A lysine near the C-terminus of the target, a PAAR motif-containing protein from Micromonospora, is the most distinctive residue of this site. The starting design, a 76-residue minibinder, hydrogen-bonds to its backbone, packs against it and pairs a carboxylate with its charge.

Target sequence: MAKVLISSSTVSCPAQGTVTPTGRPRLTVGGTPVVRLDGINGKTVSGCTTPTDPNTSSVQCQTVVSVGSAAGKLRVDGAGVALETSTGSTSGSQPTLSFTAGQSKLTAV

Starting binder sequence: SNDDELELRAAEEGNTLEITREGDTYVFRLISADGKRRVLRAKSKAALARRIRRFFRGDTSPAAIGAELLVNALLQ

Predicted complex (target, then binder):
């Protein structure tokens, strides 16, 4: 049971990079559309502070390259919604995405 | 197993609202902010949605807002 992600949810990498999710308008929480994982995957990461430096093997986040673990019991337009417990990775050397729903009204499995 | 009883949950202003599947029956539960409880049951998602909407007809309270959110989620 986890909070459902919405288009205003925080999706961030460890180095302050952020992703703007695309929502699905068929279902809203407080007027804000819910998000599926395909609304996060492939998106641009903005503001990652990790420098790209071959001497340290560091790489700035640029895109979301993988996502997983959508809801099983709540689907929108044929696919499960994204949850705070979903997973994601970027192209950067600090790749692990964090999800904060920013809403506590709707939870699902 | 995803046969967990709890499928959907909403919260609104201290009200807790849940939809579970118990065998062939869909069950709506409300625990209102004052601790009162209400249970509605139906054999289908559509029938449960109609019962919930009828129960809250004309109701604009936080519990009714949370109930409509759950009904919209249930009918996806």

That lysine is target Lys105. The binder's first strand runs alongside it, with backbone hydrogen bonds from Arg9 to target Thr107 and from Ala11 to Lys105, while binder Glu12 supplies the salt bridge. The binder's second helix and tail lie against a largely hydrophobic patch that includes target Leu27 and Leu106. Every structure and outcome here is predicted, and nothing comes from measurement.

## Round 1: Leu8

The first edit is methionine in place of Leu8, a residue of the binder's first strand that rests against target Leu74. Predicted affinity increases, and this becomes the working design. Met8 only grazes target Met1, Lys73, Thr107 and Ala108. Elsewhere, binder Glu5 gains a salt bridge to target Lys73 and binder Leu69 loses target Val29, so the benefit may be indirect.

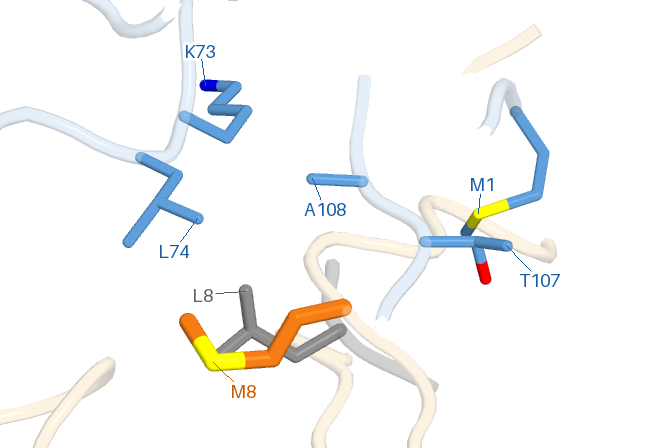
Methionine in place of Leu8 near target Met1, Lys73, Leu74, Thr107 and Ala108, with the old side chain gray, the new one orange and target residues blue. Dashes in these pictures mark polar contacts in a single prediction; the discussion ignores those that don't recur across predictions.

## Round 2: Ala10

Further along the strand, serine goes in place of Ala10, which just brushes target Lys105. Predicted affinity falls, so alanine stays. The binder adopts a different pose, with Ser10 hydrogen-bonded to the backbone of target Arg26. The added hydroxyl may favor a competing, poorer arrangement.

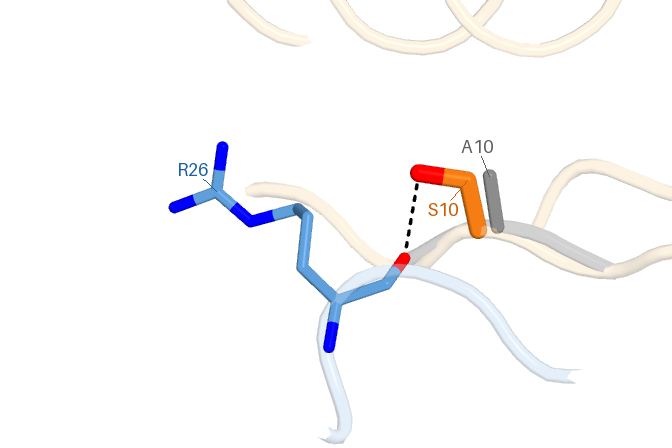
Serine in place of Ala10 near target Arg26, with the old binder overlaid on the new pose.

## Round 3: Ala11

Next comes asparagine in place of Ala11, whose backbone pairs with that of target Lys105. The edit is predicted to strengthen binding and joins the working design. Asn11 makes the same backbone hydrogen bond, so the contacts do not explain the gain.

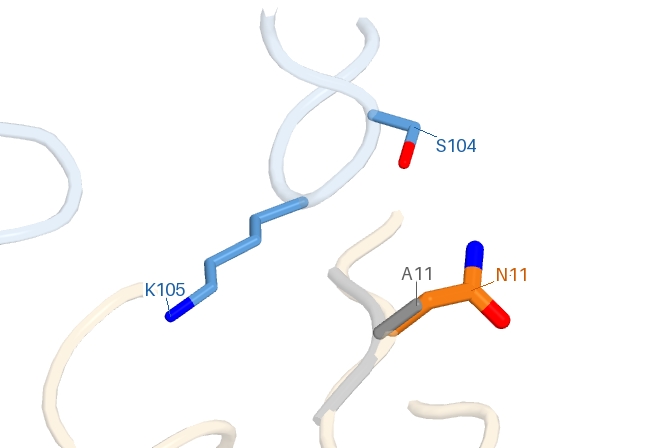
Asparagine in place of Ala11, beside target Ser104 and Lys105.

## Round 4: Leu69

On the binder's second helix, phenylalanine in place of Leu69 alters a side chain that sits against target Lys105 and Leu106. Predicted affinity falls steeply, and leucine is retained. The variant cannot be placed on the target with confidence. Plausibly, a rigid ring does not fit the space that leucine fills.

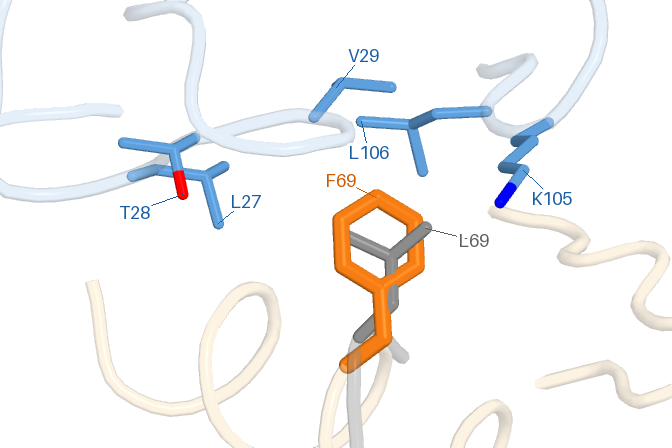
Phenylalanine in place of Leu69, with target Leu27, Val29, Lys105 and Leu106.

## Round 5: Gln76

The binder's C-terminal residue touches target Leu27 in the working design. With tryptophan in place of Gln76, predicted affinity is much lower, and the edit is dropped. Trp76 lies against target Arg26 instead, which suggests that the indole is too bulky to sit where glutamine does.

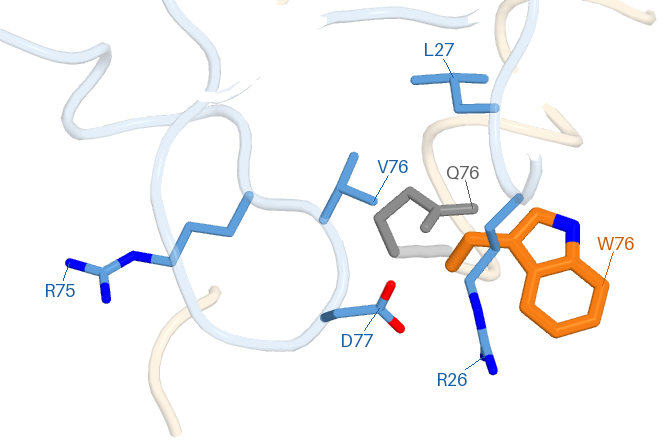
Tryptophan in place of Gln76, among target Arg26, Leu27 and Val76.

## Round 6: Arg9

This round puts asparagine in place of Arg9, the binder's backbone partner for target Thr107. The variant underperforms badly in silico, so arginine remains. Asn9 keeps the hydrogen bond and even adds contact with target Met1, leaving the loss unexplained by contacts. Asparagine's low strand propensity could matter more here than at position 11.

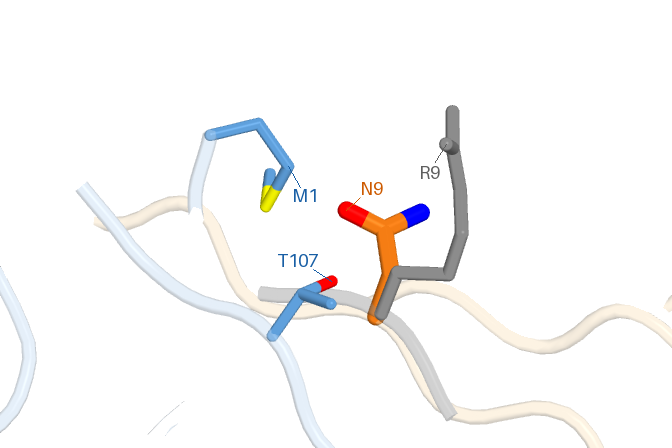
Asparagine in place of Arg9, next to target Met1 and Thr107.

## Round 7: Gln76

Glutamate in place of Gln76 keeps the shape of the side chain that meets target Leu27 and adds a negative charge. Predicted affinity decreases sharply, and glutamine stays. Glu76 contacts target Arg26 and Val76 and hydrogen-bonds to the backbone of target Asp77, which brings like charges close together. That repulsion probably outweighs the new contacts, including a salt bridge from binder Glu7 to target Lys73.

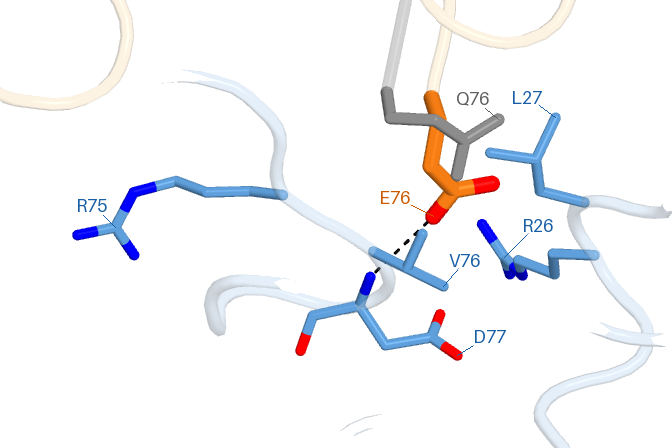
Glutamate in place of Gln76, with target Arg26, Leu27, Val76 and Asp77.

## Round 8: Gln76

Methionine in place of Gln76 offers target Leu27 a flexible, nonpolar neighbor where it had an amide. Predicted affinity is about the same, and the working design keeps glutamine. Met76 reaches target Arg26 and Val76 as well as Leu27. Taken together, the variants suggest that this position suits a slender, uncharged side chain, whether polar or not.

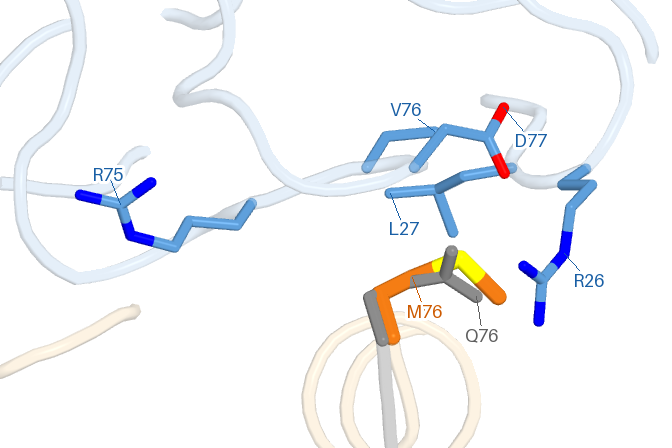
Methionine in place of Gln76, near target Arg26, Leu27 and Val76.

## Round 9: Asp4

Early in the binder's first strand, leucine goes in place of Asp4, which has no consistent contact with the target. The edit is predicted to weaken binding greatly and is discarded. Leu4 finds no lasting partner either, so the contacts give no explanation. Aspartate may matter to the binder's own structure or overall charge.

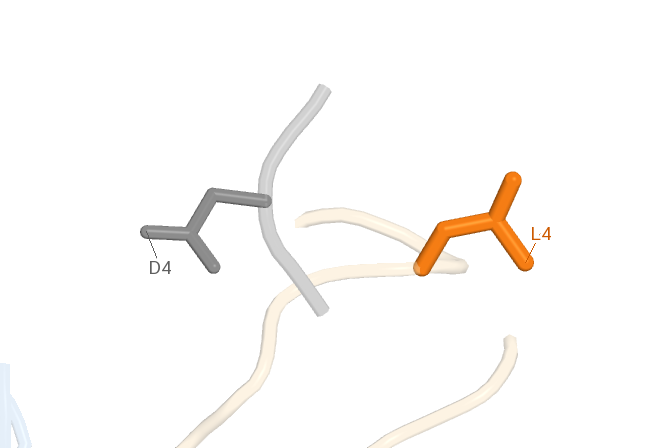
Leucine in place of Asp4, with the old binder overlaid on the new pose and no target residue close enough to draw.

## Round 10: Asn11

Here the edit is histidine in place of Asn11, whose main chain bonds to target Lys105. Predicted affinity is far lower, so asparagine carries on. The pose changes, and the His11 backbone now pairs with target Arg26. Since alanine and asparagine both preserve the original pairing, the larger ring may be hard to accommodate there.

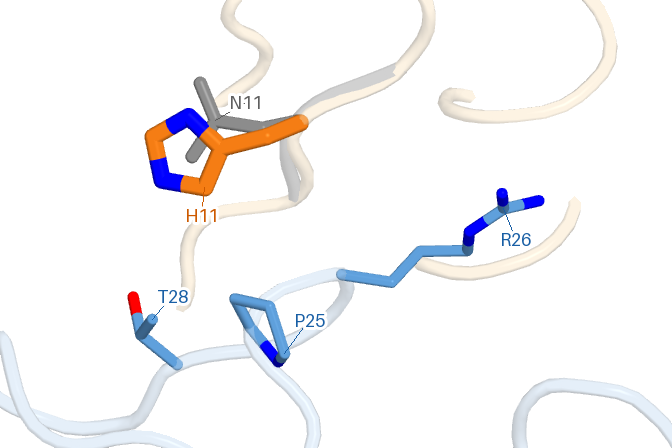
Histidine in place of Asn11 near target Pro25, Arg26 and Thr28, with the old binder overlaid on the new pose.

## Round 11: Glu7

Binder Glu7 leans on target Lys73 and shares a backbone hydrogen bond with target Val109. With leucine in place of Glu7, predicted affinity rises, and the edit enters the working design. Leu7 keeps both interactions. A likely reading is that leucine better suits the hydrocarbon stem of Lys73, whose charge already has a partner in binder Glu5.

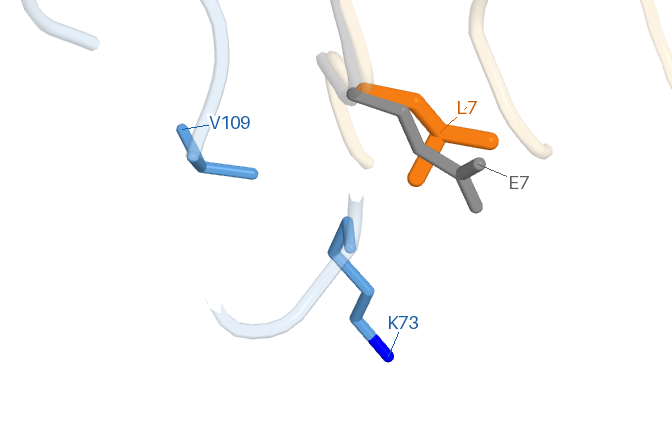
Leucine in place of Glu7, alongside target Lys73 and Val109.

## Round 12: Leu70

Tyrosine in place of Leu70 enlarges a second-helix residue that only skims target Leu106. This is predicted to weaken binding substantially, and leucine is kept. Tyr70 presses against target Leu27 and Leu106, and some contacts form elsewhere. However, binder Glu12, Leu69 and Ala73 lose their packing against target Lys105, Leu106 and Leu27, respectively. The ring seems to gain its place by displacing its neighbors.

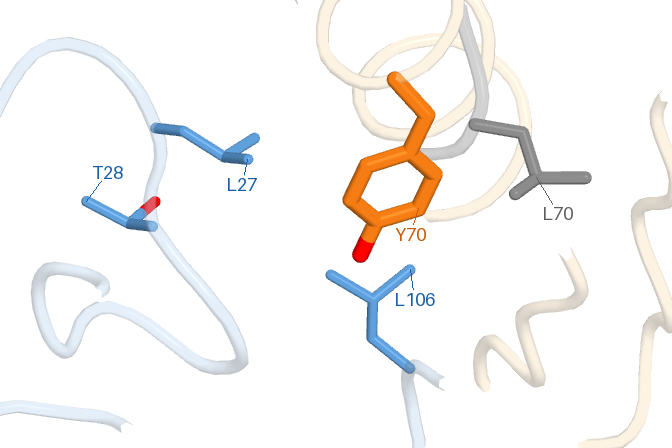
Tyrosine in place of Leu70, with target Leu27, Thr28 and Leu106.

## Round 13: Glu12

Binder Glu12 both lies along target Lys105 and forms a salt bridge with it. Alanine in place of Glu12 underperforms by a wide margin in silico and is not adopted. Ala12 has no stable target contact, although binder Asn11 gains a hydrogen bond to the backbone of target Ser104. Losing the charge pair and the packing together is the probable cause.

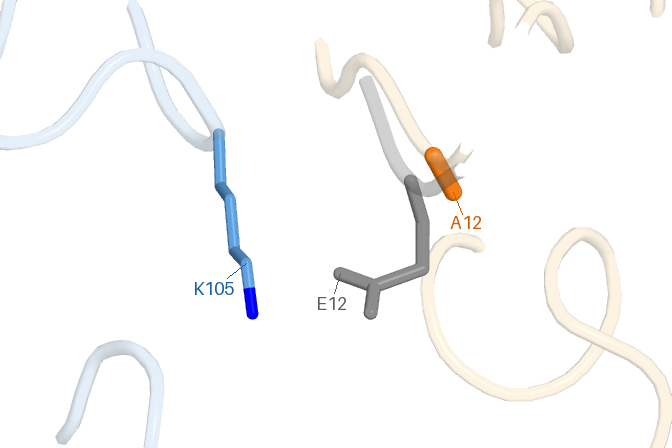
Alanine in place of Glu12, beside target Lys105.

## Round 14: Ala10

This edit sets tyrosine in place of Ala10, which makes only glancing contact with target Lys105. Predicted affinity decreases markedly, leaving alanine in the working design. Tyr10 settles against target Lys105 and Leu106, but the salt bridge from binder Glu5 to target Lys73 disappears. As serine also ranks below alanine, the strand may need a small, nonpolar residue here to sit well.

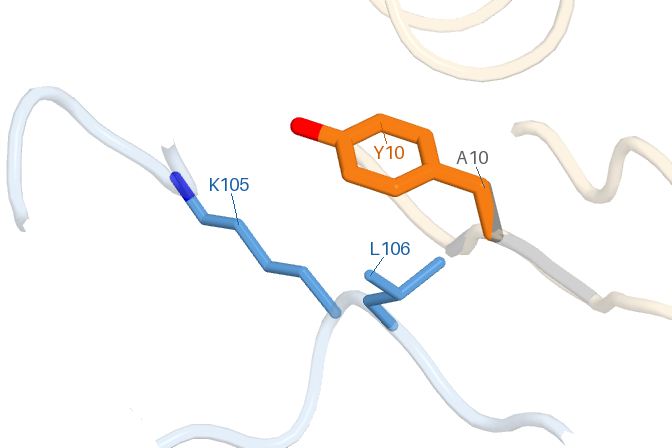
Tyrosine in place of Ala10, near target Lys105 and Leu106.

## Round 15: Leu6

Tyrosine in place of Leu6 changes a first-strand residue that nestles against target Met1. Predicted affinity is lower, and the edit is set aside. Tyr6 makes only faint contact with target Met1, Lys73 and Val109, so it apparently trades a snug hydrophobic fit for a loose one.

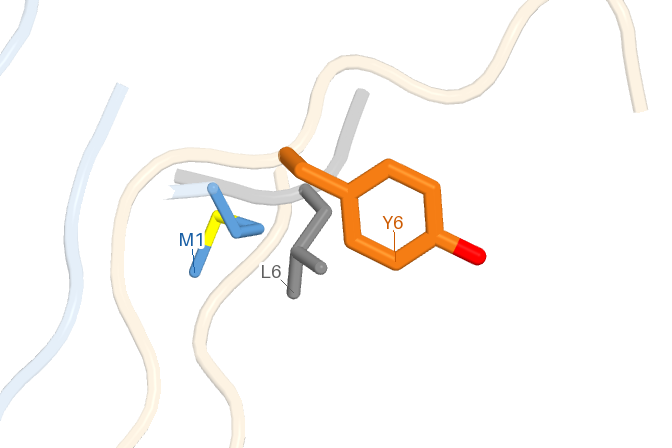
Tyrosine in place of Leu6, next to target Met1.

## Round 16: Glu12

Aspartate in place of Glu12 shortens the side chain that packs and pairs its charge with target Lys105. Predicted affinity falls a long way, so glutamate stays. Asp12 still forms the salt bridge but loses the packing. Charge alone therefore looks insufficient, and glutamate's extra methylene probably lets it lie along the lysine.

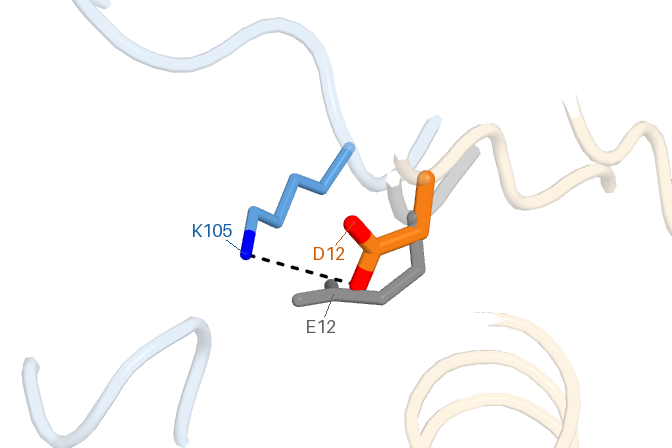
Aspartate in place of Glu12, with target Lys105.

## Round 17: Met8

Binder Met8 now lightly touches target Met1, Lys73, Leu74, Thr107 and Ala108. Isoleucine in place of Met8 leaves predicted affinity essentially unchanged, and methionine is retained. Ile8 sits more firmly against target Leu74 and Ala108. The original leucine also packs against target Leu74 yet ranks below methionine, so that contact does not explain the order.

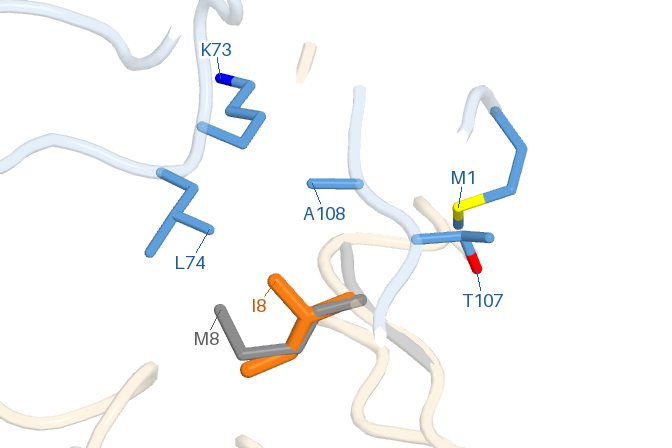
Isoleucine in place of Met8, among target Met1, Lys73, Leu74, Thr107 and Ala108.

## Round 18: Leu6

Phenylalanine in place of Leu6 brings a ring with no hydroxyl to the contact with target Met1. Predicted affinity is much lower, and leucine remains. Phe6 loses Met1 and scarcely reaches target Lys73, though binder Arg9 gains a hydrogen bond to target Thr107. Both aromatic variants give up the Met1 packing, which points to shape as the problem.

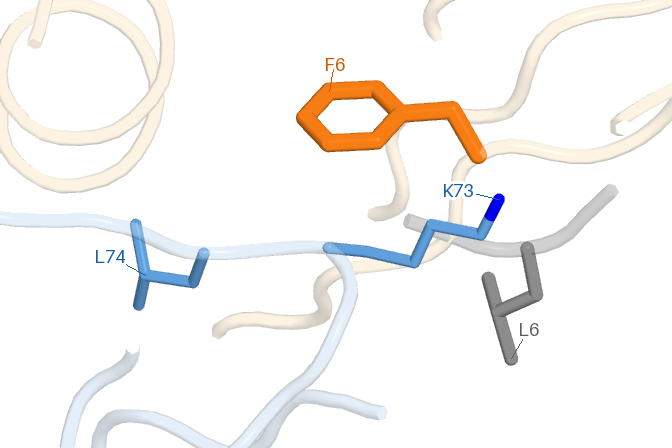
Phenylalanine in place of Leu6 near target Lys73 and Leu74, with the old binder overlaid on the new pose.

## What the target wants

The best design overall carries leucine in place of Glu7, methionine in place of Leu8 and asparagine in place of Ala11. Its predicted affinity is far higher than that of the start, and its interface is modelled with confidence.

Final binder sequence: SNDDELLMRANEEGNTLEITREGDTYVFRLISADGKRRVLRAKSKAALARRIRRFFRGDTSPAAIGAELLVNALLQ

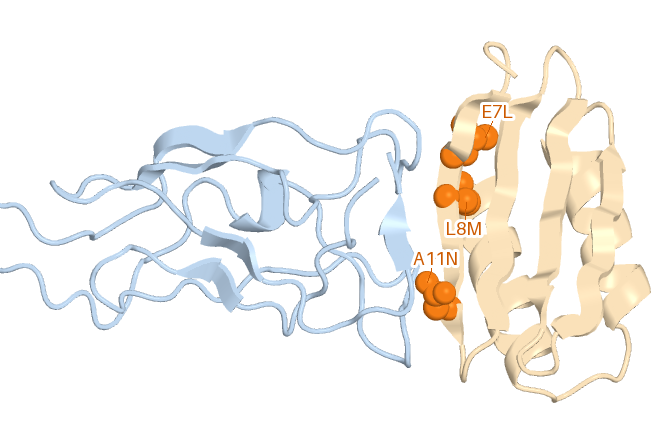
The whole final complex, with the target pale blue, the binder pale orange and the side chains that differ from the start as orange spheres.

The predictions favor a binder strand whose backbone pairs with target Val109, Thr107 and Lys105 through positions 7, 9 and 11, where leucine, arginine and asparagine do best among the residues tried. The target's lysines appear to want packing as well as a countercharge. Binder Glu12 gives Lys105 both, while binder Glu5 and Leu7 share that job at Lys73. Along the same strand, the preference is for leucine at 6 against target Met1, methionine or isoleucine at 8, and alanine at 10. Binder Asp4 is worth keeping despite its lack of a regular target partner.

On the helix, the favored design sets Leu69 against target Leu106 and Ala73 against target Leu27, and keeps Leu70. Binder position 76 accepts glutamine or methionine beside target Arg26 and Val76.

The predictions argue against shortening binder Glu12, putting asparagine at 9 or serine at 10, and placing an acidic side chain near target Asp77. They also disfavor every aromatic ring tried, at binder positions 6, 10, 11, 69, 70 and 76, even where the ring makes new contacts.